Scientist: What surface does this minibinder cover on its target, a bacterial HTH hxlR-type domain-containing protein?

The target sequence is: MSEKKKLKQKHPPLKAATMVETIYGCKWSLTVYSLLREGINRPGEMVRSVEGLSTKVLNQCLRKNVDFGILDKKTYHETPPRVEYFVTSFGENFLKILDKIEELNAQIKL

The starting binder, 78 residues long, is: GGLSQEEAEEAYEREYESMTEEQKERRRRRLQRMKLNVLLDEAQYLLDAAMEKGDEESARQVAELIDIIRELLALLNQ

Modelled complex:
């Protein structure tokens, strides 16, 4: 029996929190990346999938990630219009680097 | 005096939306370069920490990561 499940906000390590606004663009970015990995790439579905995430906050987060080049926005001009988000090639590399830094930080520091 | 924070944000957004795609791409690359340099600084800090502890395997892994970051930075300069 599958149960209704909503993701909670993912938190980077405490020290990385000072980097969140510089690196991720907003505190919800890691949660958004998780949704994308699960194939959830439409804003309306993202909002319904995450506890505590409003449409306004999500759109701010998505825009910052697009401005930075981690995500790309695709608009399909059908009736009604459809908007989807995808991780870019740069985004794939950037996120891999960030994951490795967090791994090594935990490995080196006590 | 001056613009409120909200008015400044709105003015910034209007300016951004008026940019050509080429101008937006240059801005994106600049921002990407800035963020990669932040990661490079963090990686350098980790390298120093690993070396101070004598953790040679971690130091090697961090050095490889630094090389990867620098390669990605170089691609942005093309």
């Amino acid at each position: 029996m599958s149960e209704k499940k909503k993701l909670k906000q993912k938190h980077p390590p405490l020290k990385a929190a000072t980097m969140v606004e510089t690196i991720y663009g907003c505190k919800w970015s890691l949660t958004v990346y998780s949704l994308l990995r699960e194939g959830i790439n439409r804003p309306g579905e993202m909002v319904r999938s995450v506890e505590g995430l409003s449409t306004k906050v999500l759109n701010q987060c998505l825009r910052k990630n697009v401005d930075f080049g981690i995500l790309d926005k695709k608009t399909y001009h059908e009736t009604p219009p459809r908007v989807e988000y995808f991780v870019t090639s740069f985004g794939e590399n950037f996120l891999k680097i960030l994951d490795k830094i967090e791994e090594l930080n935990a490995q080196i520091k006590l | 005096g001056g613009l409120s924070q909200e008015e400044a944000e709105e003015a910034y957004e209007r300016e951004y939306e008026s940019m050509t795609e080429e101008q937006k791409e240059r801005r994106r690359r600049r921002l990407q370069r800035m963020k990669l340099n932040v990661l490079l600084d963090e990686a350098q800090y980790l390298l120093d920490a690993a070396m101070e502890k004598g953790d040679e395997e971690s130091a090697r892994q961090v050095a490889e990561l630094i090389d990867i970051i620098r390669e990605l930075l170089a691609l942005l300069n093309q």

Colleague: A largely hydrophobic, helical one. Binder helices 2 and 3 lie along the target's Phe90, Phe94, Ile97, Ile101, Leu104 and Ile108. Helix 2 also covers target Ile23 and Phe68, while helix 1 forms a salt bridge with target Arg63. Every structure and binding outcome here comes from computation rather than experiment.

Scientist: The first trial changes the binder's glutamate 6 to serine and leucine 39 to alanine. What happens?

Colleague: The pair is predicted to be harmless, and the start remains the running best. Position 6 has no lasting target contact either way. In helix 2, Leu39 nestles among target Ile23, Phe94, Ile97, Leu98 and Ile101, a patch alanine only grazes. Binder Glu42 gains contact with target Leu14, which may compensate.

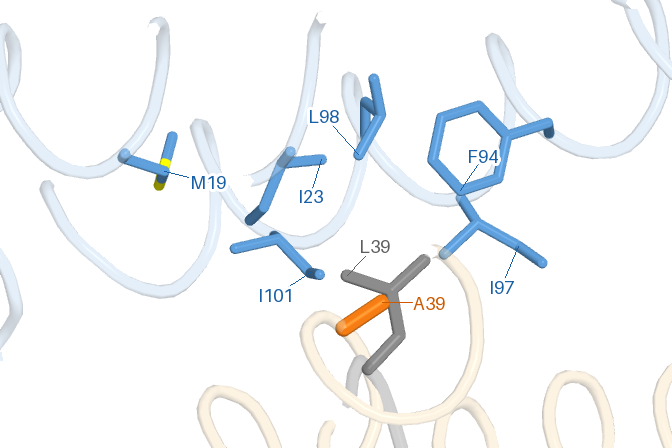
Leucine 39 to alanine near target Phe94, Ile97 and Ile101, with the old side chain gray, the new one orange and target residues blue. Each close-up shows one of several predicted models, with close polar atoms joined by dashes; the text follows the consensus of the predictions, so the two can differ.

Scientist: And glutamate 10 to aspartate?

Colleague: The modelled interaction is about the same. This helix 1 substitution shortens the side chain but keeps its charge, and neither version steadily engages the target.

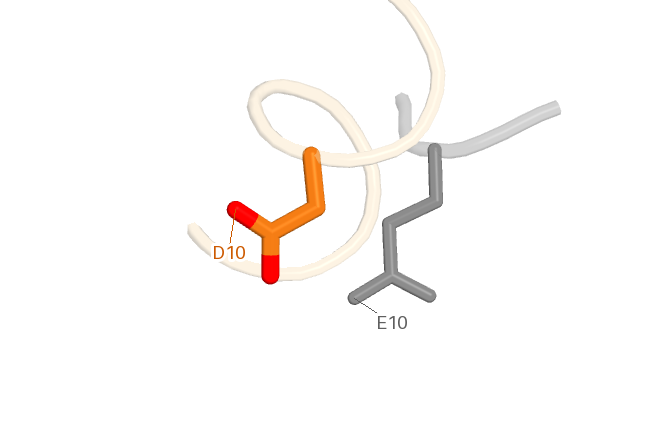
Glutamate 10 to aspartate, with no target residue close enough to draw.

Scientist: What about leucine 36 to lysine?

Colleague: That is predicted to weaken binding greatly. Leu36, in helix 2, rests against target Phe90 and Phe94, whereas lysine holds neither. A charged tip probably suits those aromatic rings poorly.

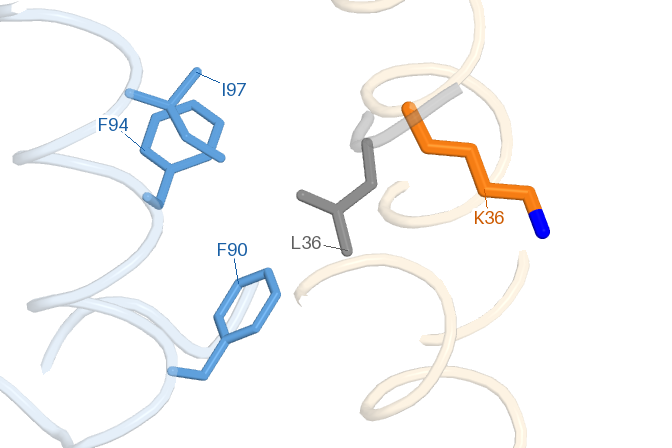
Leucine 36 to lysine beside target Phe90, Phe94 and Ile97.

Scientist: Lysine 35 to arginine, with leucine 36 to phenylalanine?

Colleague: Together they are predicted to destabilize the complex. Arg35 trades lysine's hydrogen bond to the target's Thr22 backbone for a backbone hydrogen bond with Tyr24, and leaves target Ile23. Phe36 keeps leucine's partners and adds target Ile97, but binder Leu72 loses target Phe90. The extra bulk may disturb the fit, though neither substitution can be blamed alone.

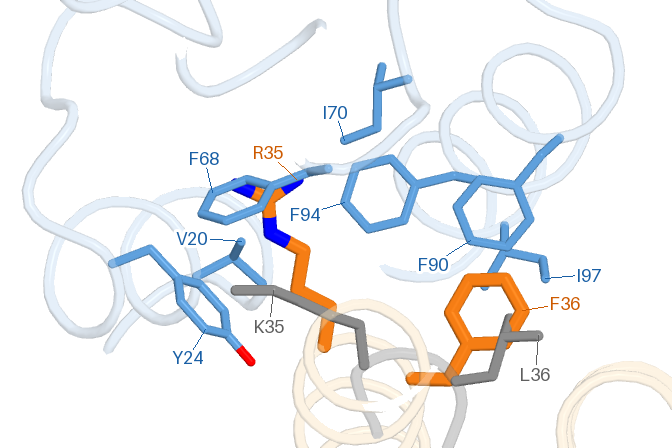
Lysine 35 to arginine and leucine 36 to phenylalanine among target Tyr24, Phe68, Phe90 and Phe94.

Scientist: How do arginine 28 to tyrosine and glutamate 42 to serine fare?

Colleague: The modelled interaction gets much weaker. Both sit in helix 2. Tyr28 keeps arginine's contact with target Gly69 and adds Asp67, while Ser42, like glutamate, only skims target Met19 and Ile101. Binder Leu72 again loses target Phe90, but these modest changes don't explain so large a drop.

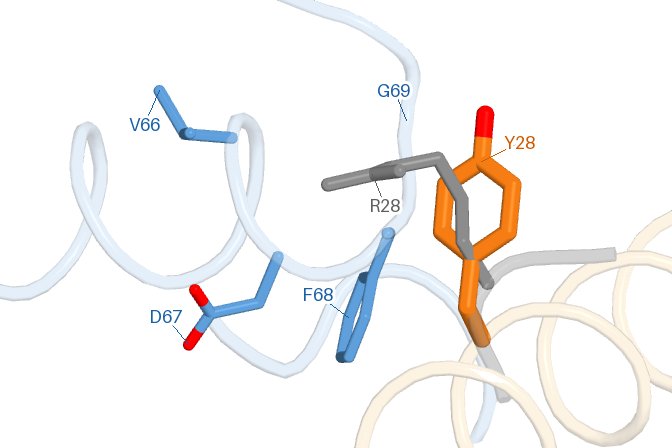
Arginine 28 to tyrosine near target Asp67, Phe68 and Gly69.

Scientist: What comes of leucine 39 to phenylalanine plus alanine 50 to aspartate?

Colleague: The combination is predicted to be harmful. Phe39 retains leucine's partners and reaches target Met19. Further along helix 2, Asp50 gives up alanine's contact with target Ile108, and binder Ser58 loses its hydrogen bond to target Gln107. Either charge beside a hydrophobic residue or crowding at 39 could be responsible.

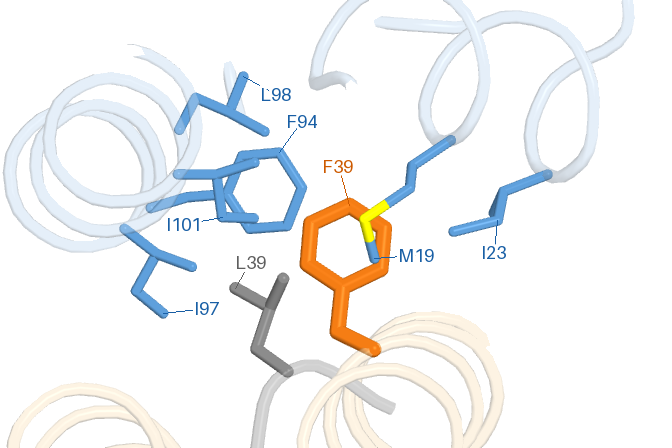
Leucine 39 to phenylalanine among target Met19, Ile23, Phe94 and Ile101.

Scientist: And glutamine 61 to phenylalanine, in helix 3?

Colleague: It is predicted to destabilize the complex severely. Glutamine lies against target Leu104, and the ring keeps that contact while adding Lys100. However, binder Ala50 and Leu72 lose target Ile108 and Phe90, respectively. With losses so far apart, the rigid ring may be shifting how the binder sits.

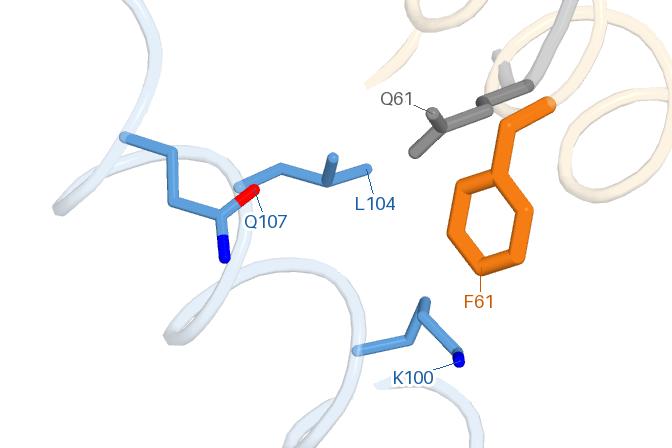
Glutamine 61 to phenylalanine beside target Lys100, Leu104 and Gln107.

Scientist: What does glutamine 32 to valine do?

Colleague: It is predicted to weaken binding sharply. Both residues reach target Phe68 and Phe90 from helix 2, but valine cannot reproduce glutamine's hydrogen bond to the Phe68 backbone. Binder Leu36 also loses target Phe90, and Leu39 loses target Ile97, suggesting that glutamine helps seat this helix.

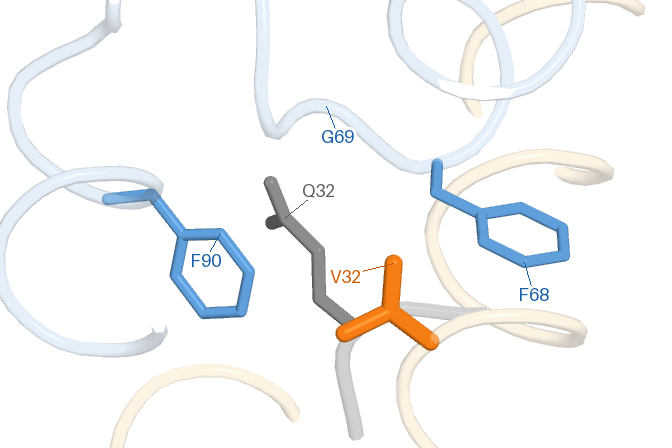
Glutamine 32 to valine near target Phe68, Gly69 and Phe90.

Scientist: Alanine 49 to serine?

Colleague: Predicted binding hardly changes. Either small side chain just brushes target Ile108 from helix 2, so the added hydroxyl probably has little to disturb.

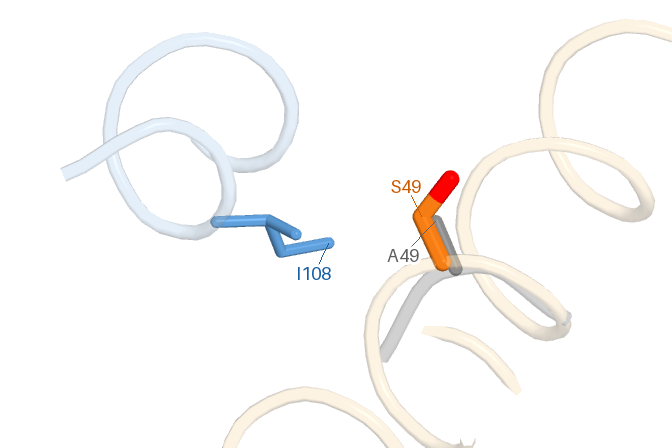
Alanine 49 to serine beside target Ile108.

Scientist: What about lysine 35 to arginine with serine 58 to aspartate?

Colleague: This pair is predicted to be harmless, leaving the start as the running best. Arg35 touches target Phe68 and Phe94 but drops lysine's contacts with Thr22 and Ile23. In helix 3, Asp58 preserves serine's hydrogen bond to target Gln107 and its contact with Ile108. Arginine's tolerance here casts some suspicion on Phe36 in the earlier pairing.

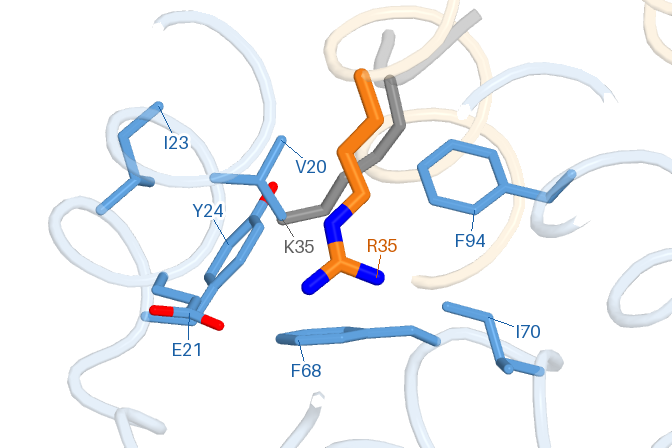
Lysine 35 to arginine near target Ile23, Phe68 and Phe94.

Scientist: And lysine 35 to serine with glutamate 42 to alanine?

Colleague: They are predicted to strengthen binding, and both carry forward in the new running best. Ser35 keeps target Ile23 and Phe94, giving up Phe68 and the Thr22 hydrogen bond. Where glutamate only skimmed the surface, Ala42 settles against target Pro13 and Ile101. Binder Leu31 and Met34 now meet target Asp67 and Phe68, respectively, and binder Gln61 hydrogen-bonds to target Gln107. Smaller, uncharged side chains may let helix 2 fit more closely, though the credit can't be divided.

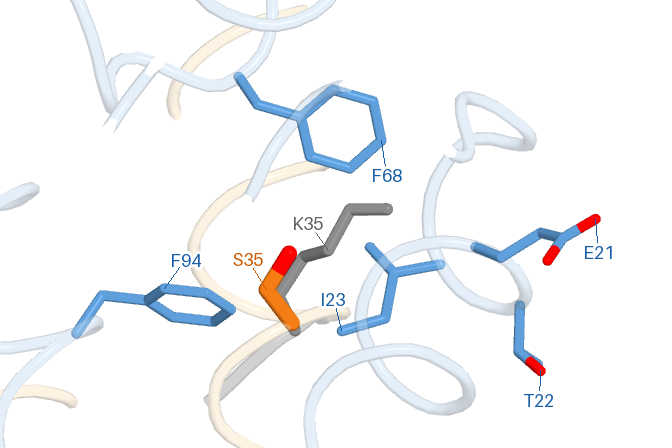
Lysine 35 to serine near target Thr22, Ile23, Phe68 and Phe94.

Scientist: From there, arginine 27 to lysine and leucine 39 to tyrosine?

Colleague: The modelled interaction stays level, so neither is kept. In helix 2, Lys27 loses arginine's salt bridge to target Asp67. Tyr39 keeps leucine's partners, adds target Val20 and Leu98, and hydrogen-bonds to the target's Phe94 backbone. Gains and losses may cancel.

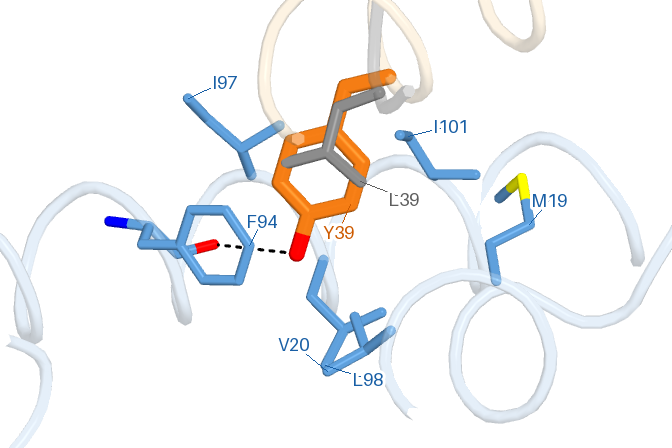
Leucine 39 to tyrosine among target Val20, Phe94, Leu98 and Ile101.

Scientist: What about leucine 39 to alanine alone?

Colleague: It is predicted to stabilize the complex, and joins the running best. Leucine leans on target Phe94, Ile97 and Ile101, while alanine barely reaches them, so the contacts don't explain the gain. Perhaps, with Ser35 and Ala42 on neighboring turns, another small residue lets the whole face settle. That would fit the neutral first trial, where Lys35 and Glu42 are still present.

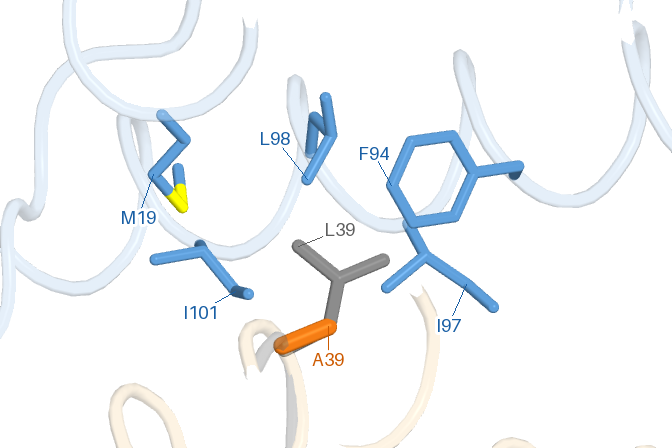
Leucine 39 to alanine near target Phe94, Ile97, Leu98 and Ile101.

Scientist: How about glutamate 6 to serine with tyrosine 45 to phenylalanine?

Colleague: They are predicted to be harmless, and aren't retained. In the running best, Glu6 forms a salt bridge with target Lys56, which serine loses. In helix 2, Phe45 keeps tyrosine's contacts with the target's loop residues His11, Pro12 and Leu14, and adds Leu110. The ring seems to matter more than the hydroxyl.

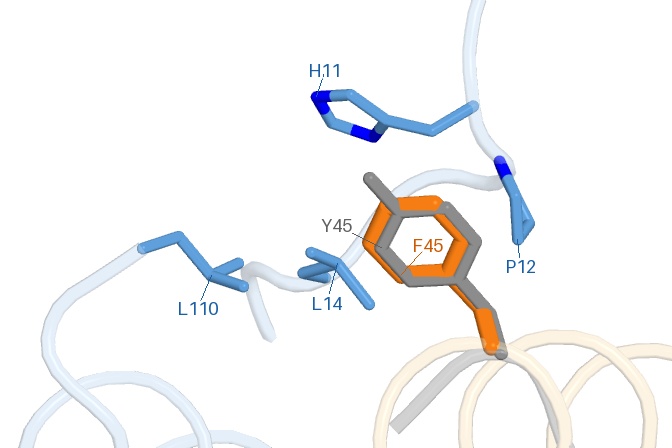
Tyrosine 45 to phenylalanine beside target His11, Pro12, Leu14 and Leu110.

Scientist: Valine 38 to serine?

Colleague: The modelled interaction gets weaker. Serine keeps valine's contact with target Ile23 and adds Met19, but a hydroxyl is probably a poorer partner for these nonpolar residues. Along the same helix, Ser35 loses target Ile23, Met34 loses target Phe68, and Arg27 loses its salt bridge to target Asp67.

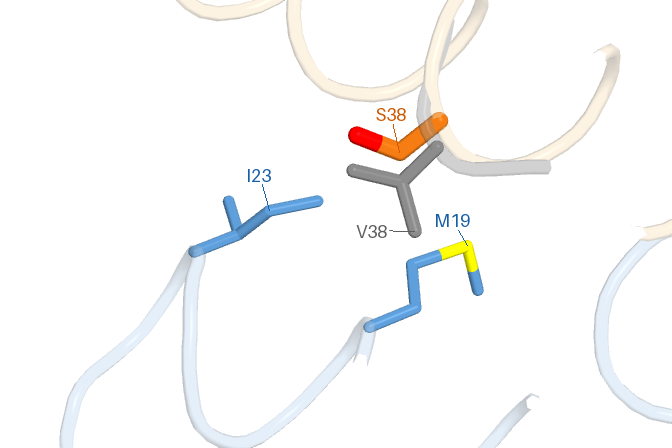
Valine 38 to serine beside target Met19 and Ile23.

Scientist: What happens with leucine 31 to histidine?

Colleague: Predicted binding is essentially unchanged, so leucine stays. From helix 2 it touches target Asp67 and Phe68. Histidine keeps Phe68 and hydrogen-bonds to the Asp67 backbone, while binder Tyr45 and Leu46 lose target His11 and Leu14, respectively, possibly offsetting that bond.

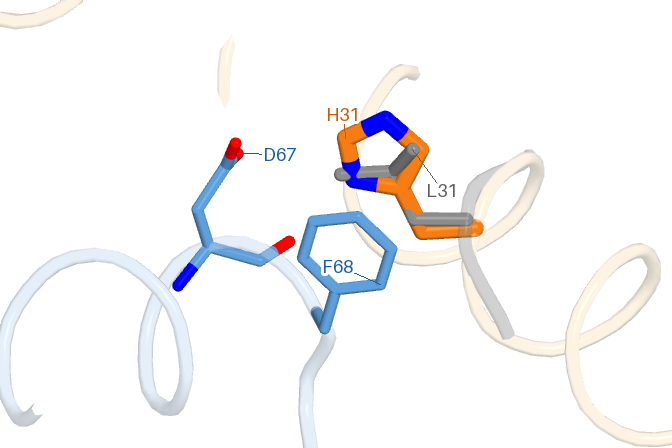
Leucine 31 to histidine beside target Asp67 and Phe68.

Scientist: And glutamate 6 to arginine with leucine 31 to tyrosine?

Colleague: That trial is predicted to be harmful. Arg6 replaces the salt bridge to target Lys56 with a nearby like charge, and Tyr31 keeps target Phe68 but loses Asp67. Binder Met34 and Ser35 also lose target Phe68 and Ile23, respectively. Repulsion, the larger ring or both could contribute.

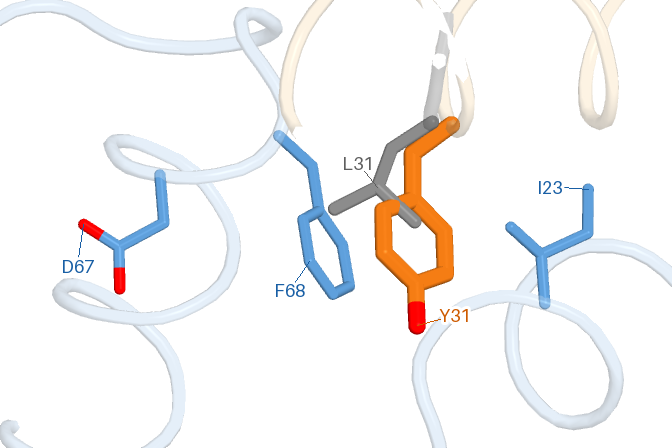
Leucine 31 to tyrosine near target Ile23, Asp67 and Phe68.

Scientist: Which design is best overall?

Colleague: The one combining lysine 35 to serine, leucine 39 to alanine and glutamate 42 to alanine. Its modelled interaction is far stronger than the start's, and its interface is predicted with confidence.

Its sequence is: GGLSQEEAEEAYEREYESMTEEQKERRRRRLQRMSLNVALDAAQYLLDAAMEKGDEESARQVAELIDIIRELLALLNQ

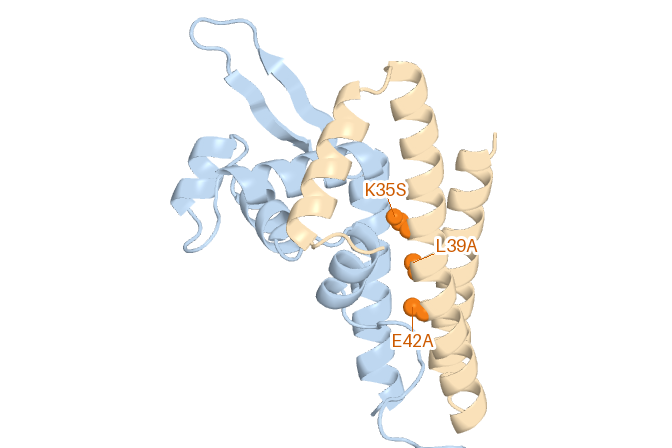
The whole final complex, with the target pale blue, the binder pale orange and the side chains that differ from the start as orange spheres.

Scientist: So what does this target want from a binder?

Colleague: The predictions favor small residues together at binder positions 35, 39 and 42, facing target Ile23, Phe94 and Ile101. Hydrophobic side chains surround them: binder Leu36 on target Phe90, Val38 on Ile23, and an aromatic ring at 45 on the loop around Pro12. Binder Leu46, Val62, Leu65 and Ile69 cover the target helix from Ile97 to Ile108, though no trial varies them. The favored design also keeps glutamines at 32 and 61 and matches charges, pairing binder Glu6, Glu9, Glu13 and Arg27 with target Lys56, Lys64, Arg63 and Asp67, respectively.

In the binder, the predictions disfavor lysine at 36, valine at 32, phenylalanine at 61 and serine at 38. Tyrosine at 28 or 31, phenylalanine at 36 or 39, serine at 42, aspartate at 50 and arginine at 6 are suspect only as members of pairs. Overall, they favor a compact helix 2 face with hydrophobic neighbors over added bulk.